Ranking variants of a minibinder against a fungal ergosterol biosynthesis protein

The starting design was a 69-residue minibinder that laid its second helix along a mostly helical surface of the target, an ergosterol biosynthesis protein from saccharomyceta. All structures and binding outcomes here were computed, not measured.

Target sequence: MEDAKWWNVFPLSPGLLPKFLLFVSVVSVANSMQCYATLKFTKRVYSGKPFEVNGLSSRTFGTWTLLAALVRFYAAYNISNGAVYDICTGTFILAGWHFFSEWLYFGTAHIGEGLTGPLIAATTGFFWMVSQRDYYLALPAQ

Starting design: QDFKERIRDFVFEFFYDDFMRELDDLLNDPDDENKPFLIFASTIQYAALYFFLYDFFDHVLNNGGFAHL

Here is the predicted structure of the unmutated complex.
């Protein structure tokens, strides 16, 4: 059944990348809400030194993820705009650098149910956007 | 379309237990400040993941693999 359903209101360009960007942006907004409401989810991310997570650091992390969500959301609906595309790629570079450095260098994050998702998203998003840039910038503007 | 329904059911069942476990943890947390807010946020996260994975598998199957991602 291919009736018009509420999820068909996503007027995104061809390809799966805009849907991925929308997906990670929605998840990041929800994560930002969680970071402001409780320390529980932020401590799952920084499970190596959870006692270093406090209200300020959790809210700061949530604010950063909200900013990344705004960029990724805008890119999902403007995927053929080169400047928007490249700034969005930058959000995945920053996320990858942060989470890999906290895992492998600073020891504040350990592989677990809190860090695995962010690592996969940052790595997938970076390589996807770098590898498909020419394809998406060739698409007509929405 | 029967195949799309099987994919949808697979994705739903894969995440159903994880979502219900997280919901149970939130409902039984003795620190219940902002419970409705947290339940809403977690529900949105699981809903977004469900719909993306459904679209991902549908895209891959309709385009003969991972081409044209």
């Amino acid at each position: 059944m291919e009736d018009a359903k509420w999820w068909n209101v996503f007027p995104l360009s061809p390809g799966l990348l805009p849907k991925f960007l929308l997906f990670v942006s929605v998840v990041s907004v929800a994560n930002s809400m969680q970071c402001y409401a409780t320390l529980k989810f932020t401590k799952r991310v920084y499970s190596g030194k959870p006692f270093e997570v406090n209200g300020l650091s959790s809210r700061t992390f949530g604010t950063w993820t909200l900013l990344a969500a705004l960029v990724r959301f805008y890119a999902a609906y403007n995927i053929s705009n080169g400047a928007v595309y490249d700034i969005c790629t930058g959000t995945f570079i920053l996320a990858g650098w942060h989470f890999f450095s906290e895992w492998l260098y600073f020891g504040t994050a350990h592989i677990g149910e809190g860090l695995t998702g962010p690592l996969i998203a940052a790595t997938t998003g970076f390589f996807w956007m770098v590898s498909q840039r020419d394809y998406y910038l060739a698409l007509p503007a929405q | 379309q029967d195949f799309k329904e099987r994919i949808r059911d697979f994705v739903f069942e894969f995440f159903y237990d994880d979502f219900m476990r997280e919901l149970d943890d939130l409902l039984n947390d003795p620190d219940d400040e902002n419970k409705p807010f947290l339940i809403f946020a977690s529900t949105i996260q699981y809903a977004a993941l469900y719909f993306f994975l459904y679209d991902f598998f549908d895209h891959v199957l309709n385009n003969g693999g991972f081409a044209h991602l």

At one end of that helix, binder Phe37, Leu38, Phe40 and Ala41 covered the patch around target Met33, Gln34 and Ala37. Midway, binder Gln45 met target Val27, Ala30 and Gln34, and farther along, binder Phe52 lay among target Lys19, Phe20, Phe23 and Trp128. The binder's first helix supplied a salt bridge from Glu22 to target Arg44, while its terminal Leu69 reached target Leu16, Trp128 and Tyr136.

The predicted effect of A41L on binding, judged against the starting design, was an improvement. On the second helix, leucine touched the same target residues as alanine had: Ala30, Met33 and Gln34. The larger hydrophobic side chain probably filled that space better, although binder Leu38 and Phe40 gave up some contacts nearby. A41L was carried forward.

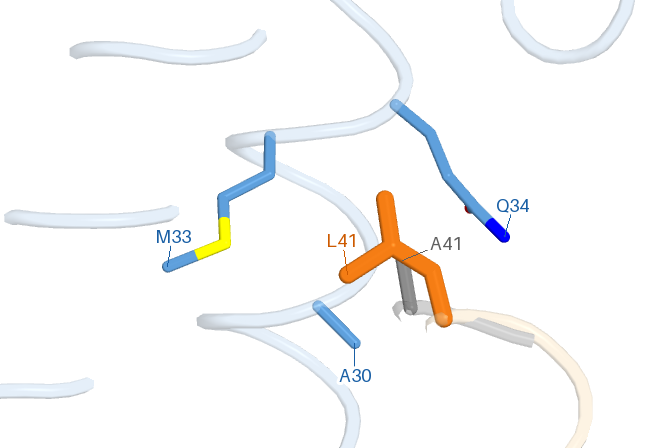
A41L beside target Ala30, Met33 and Gln34, with the old side chain gray, the new one orange and target residues blue. Each close-up shows one of several predicted models, with close polar atoms joined by dashes; the text counts only contacts that most of the models share.

The A48L/F51T variant was predicted to be strongly detrimental relative to the best design so far. On the second helix, Leu48 kept alanine's contact with target Val26 and added Phe23, while position 51 traded target Trp6 for Trp7. Crowding by the leucine or loss of the aromatic ring could have been responsible, but neither mutation was tested alone.

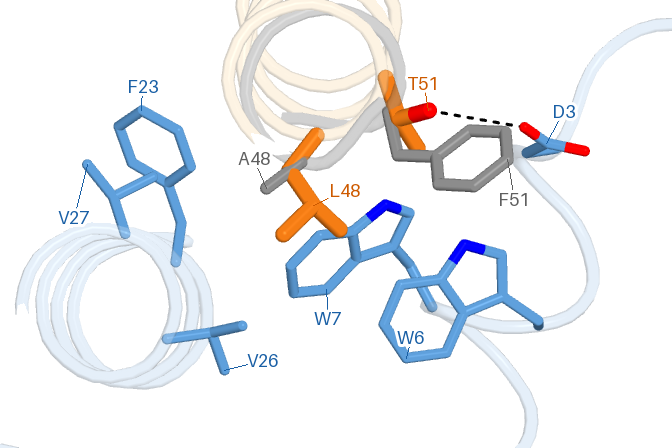
A48L/F51T with target Trp6, Trp7, Phe23, Val26 and Val27.

With D58Q, the modelled interaction kept about the strength of the best design so far. Neither aspartate nor glutamine made a lasting target contact from this second-helix position, which may be why removing the charge mattered little. Asp58 stayed.

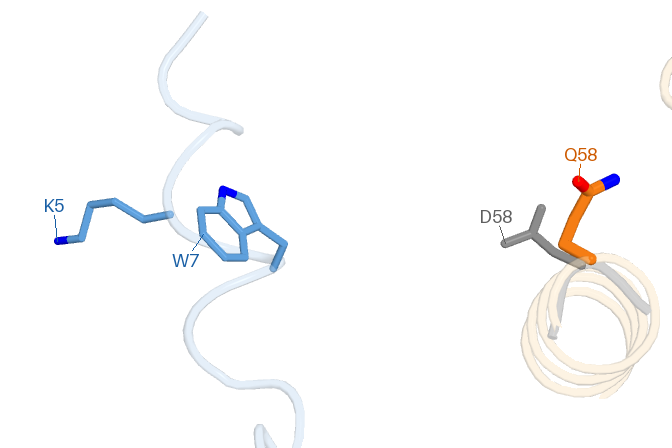
D58Q with target Lys5 and Trp7.

The effect of Q45Y was a large reduction in predicted binding. Binder Gln45 had rested against target Val27 and Ala30 while hydrogen bonding to Gln34 and the Val27 backbone. The tyrosine variant could not be placed reliably, so its contacts were unknown. A bulky, rigid ring was presumably a poor substitute for a slim amide that can both donate and accept hydrogen bonds.

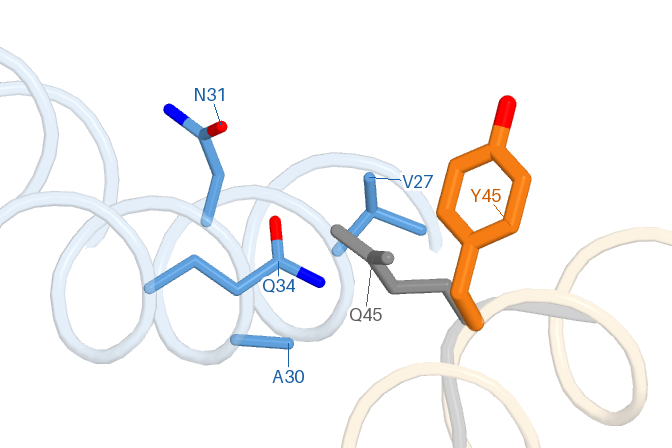
Q45Y with target Val27, Ala30, Asn31 and Gln34.

For F37L, the computed verdict was inconsequential. Early in the second helix, phenylalanine had covered target Met33 and Ala37, whereas leucine only grazed Ala37. A distant backbone hydrogen bond between binder Leu69 and target Leu17 also disappeared. The ring apparently contributed less than its contacts suggested, but the mutation was not kept.

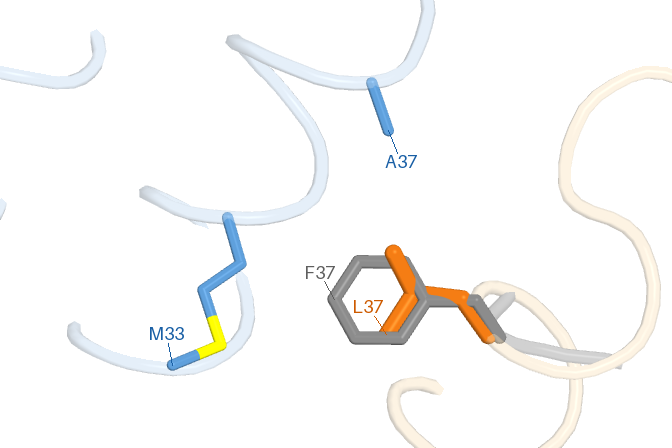
F37L with target Met33 and Ala37.

The modelled interaction of L26Y/F51Y lost strength against the best design so far. Position 26, on the first helix, shifted from target Lys40 to target Phe41, and position 51 let go of target Trp6. Binder Gln45 gained a hydrogen bond to target Asn31, but binder Glu22 lost its salt bridge to target Arg44, as did binder Asp25 to target Lys40 and Arg44. Those broken charge pairs were a plausible cause, though neither mutation could be singled out.

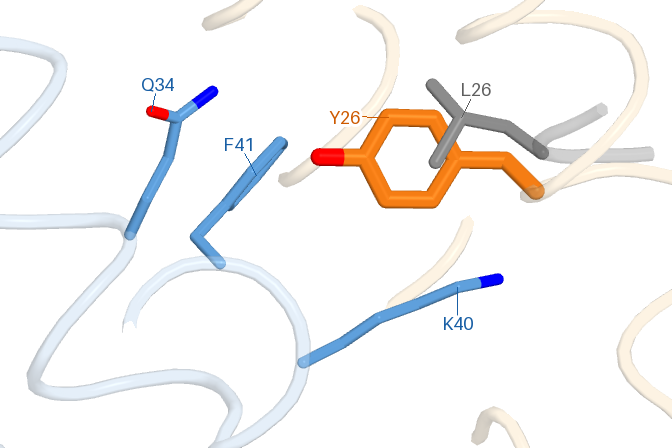
L26Y with target Gln34, Lys40 and Phe41.

Q45M/F56Y brought a large drop in expected binding. No trustworthy placement emerged to show what became of the contacts of binder Gln45, or of the one between Phe56, late in the second helix, and target Leu16. Methionine cannot reproduce an amide's hydrogen bonds, which would fit the Q45Y result, but the added hydroxyl at position 56 may also have contributed.

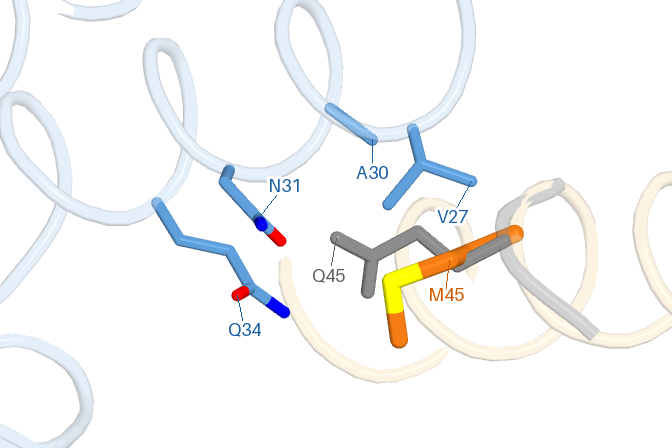
Q45M with target Val27, Ala30, Asn31 and Gln34.

The F15V variant came out as beneficial in the predictions. Neither side chain at this first-helix position held a target contact, yet binder Ala48 now reached target Phe23 and binder Phe51 reached target Trp7. The smaller residue may have let the helices settle differently, an indirect effect. F15V joined A41L in the best design so far.

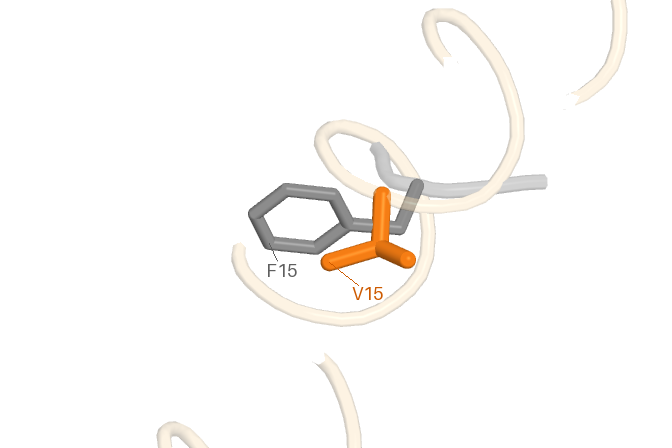
F15V, with no target residue close enough to be drawn.

With F51L/F52L, the predicted interaction was weaker than that of the best design so far. Leu51 lost the ring's contacts with target Trp6 and Trp7, while Leu52 kept target Phe20 and Phe23 but lost Lys19 and Trp128. Leucine is hydrophobic too, but probably lacked the reach and flat face suited to this aromatic-rich area. The share of each mutation was unresolved.

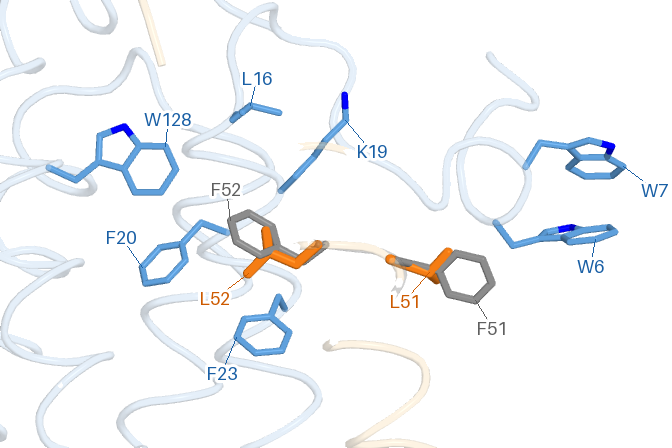
F51L/F52L with target Trp6, Trp7, Lys19, Phe20, Phe23 and Trp128.

The computed effect of H68Y on binding was neutral. In the binder's tail, histidine had only brushed target Gly15, and tyrosine found no stable partner. Binder Phe51 also lost target Trp6 and Trp7, and binder Asp55 lost a hydrogen bond to that same Trp7, suggesting that these contacts counted for little. His68 stayed.

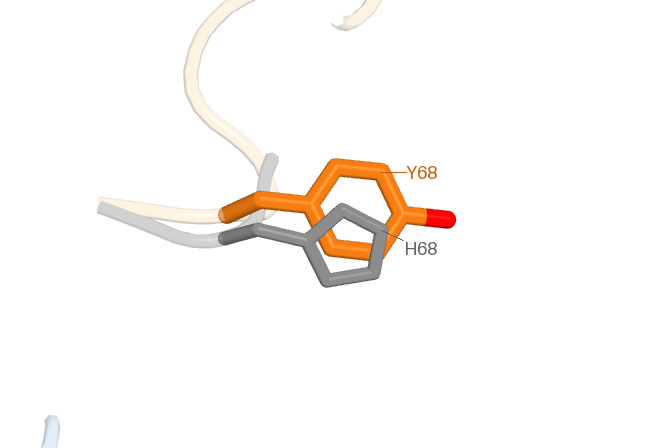
H68Y, with no target residue near enough to appear.

For Q45D, the predicted verdict was strongly detrimental. As with the other replacements of binder Gln45, the binding arrangement became uncertain. Aspartate is shorter, negatively charged and unable to donate a hydrogen bond to the backbone of target Val27. Polarity alone therefore seemed insufficient here.

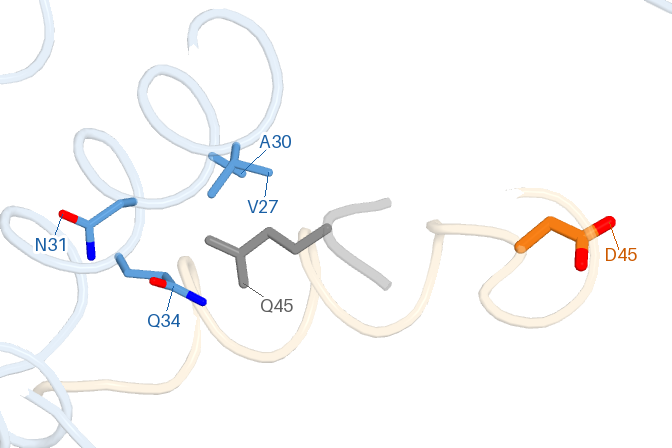
Q45D, laid onto the earlier design's pose, with target Val27, Ala30, Asn31 and Gln34.

The modelled interaction of L41Y was far weaker than that of the best design so far. Tyrosine kept target Ala30 and Gln34 but exchanged Met33 for the target's Phe41. Binder Asn34 and Leu38 picked up contacts, while binder Gln45 lost its hydrogen bond to target Gln34, and binder Phe51 and Asp55 lost contacts with target Trp7. The ring probably overfilled a space that suited leucine, disturbing the glutamine a turn away.

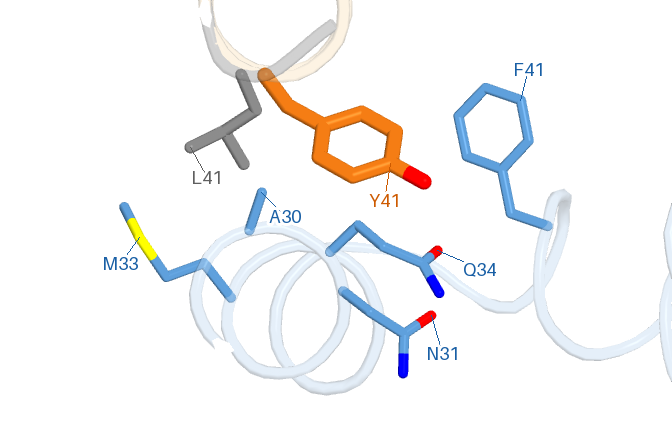
L41Y with target Ala30, Asn31, Met33, Gln34 and Phe41.

The effect of F52Q was a reduction in predicted binding. Glutamine stayed against target Phe20 and Phe23 but no longer reached Lys19 or Trp128, just as leucine had not. Binder Phe51 and Asp55 also lost contacts around target Trp6 and Trp7. This mutation isolated position 52 and supported the idea that its largely hydrophobic site preferred an aromatic ring.

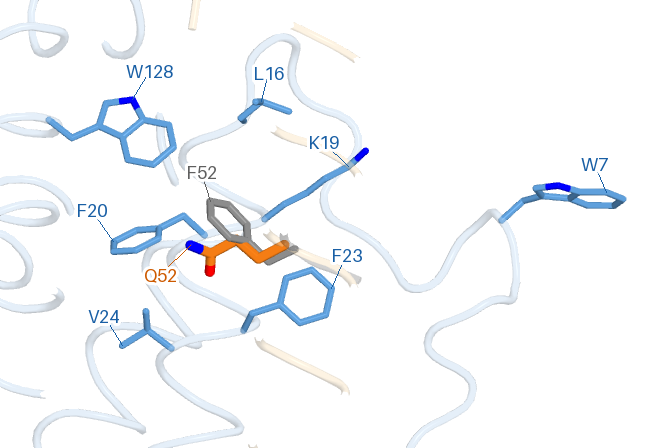
F52Q with target Lys19, Phe20, Phe23 and Trp128.

L69V was judged inconsequential for computed binding. At the binder's C-terminus, valine preserved the backbone hydrogen bonds to target Leu16, Leu17 and Tyr136 and still touched Trp128. It added a contact with target Leu16 and a backbone hydrogen bond to Trp128. Attachment mainly through the backbone could explain the tolerance. Leu69 was retained.

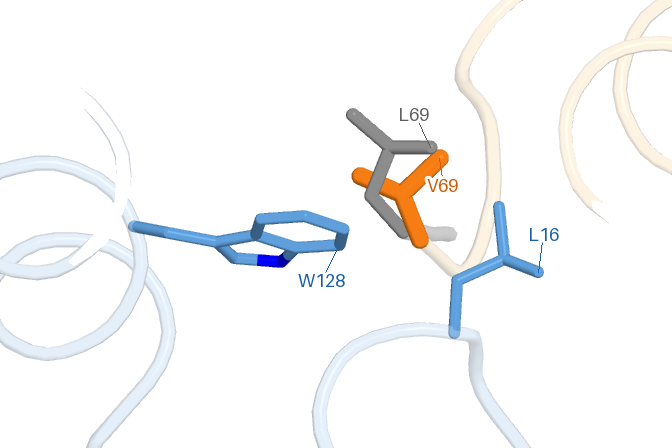
L69V with target Leu16 and Trp128.

With D2S/Y54K, the predicted interaction gained strength over the best design so far. Neither position 2, in the binder's opening loop, nor position 54, on its second helix, held a target contact before or after, and binder Asp55 lost its hydrogen bond to target Trp7. The contacts did not explain the gain. Both mutations were carried forward, with neither credited alone.

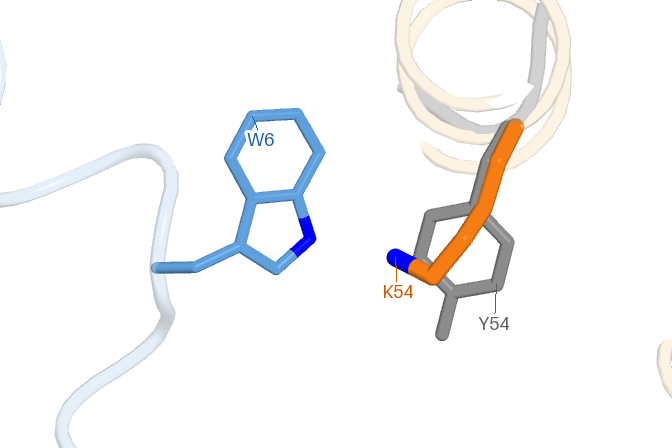
Y54K with target Trp6.

The expected effect of K54V, judged against that updated design, was neutral. Valine, like lysine, made no persistent contact with the target, so the preceding gain probably did not require a positive charge at position 54. Lys54 stayed.

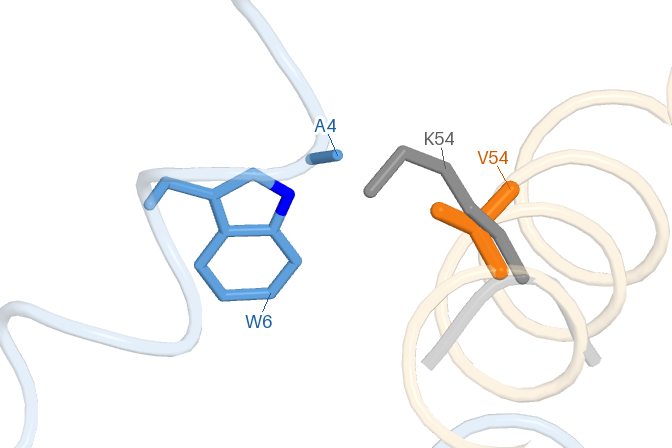
K54V with target Ala4 and Trp6.

The best design overall was D2S/F15V/A41L/Y54K. It was predicted to bind far better than the start, with a confidently modelled interface.

Final design: QSFKERIRDFVFEFVYDDFMRELDDLLNDPDDENKPFLIFLSTIQYAALYFFLKDFFDHVLNNGGFAHL

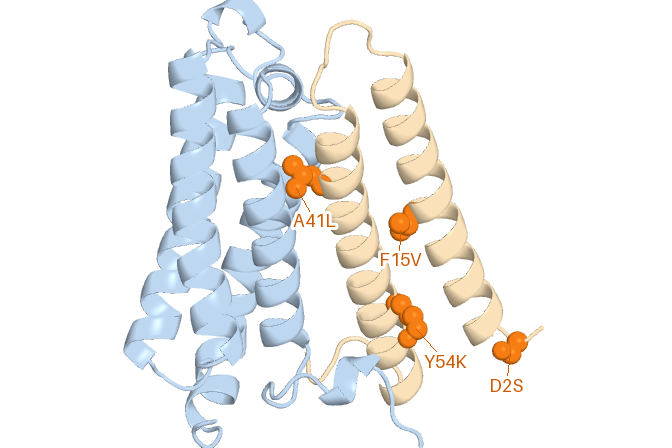
The whole final complex, with the target pale blue, the binder pale orange and side chains that differ from the start as orange spheres.

Against this target, the predictions favored a largely hydrophobic helix with glutamine at position 45, hydrogen bonded to target Gln34 and the Val27 backbone. Binder position 41 did best with a medium aliphatic side chain against target Ala30, Met33 and Gln34, where leucine beat both alanine and tyrosine. Position 52 did best with phenylalanine spanning target Lys19, Phe20, Phe23 and Trp128. Away from the interface, valine was preferred to phenylalanine at position 15.

In the final model, binder Glu22, Asp25 and Asp29 also formed salt bridges with the basic patch of target Lys40 and Arg44, though none was mutated directly. Binder positions 37, 54, 58, 68 and 69 tolerated the substitutions tried. The predictions argued against replacing Gln45, putting a bulky ring at 41 or removing the ring at 52, and against the pairs A48L/F51T and L26Y/F51Y, whose individual effects remained unknown.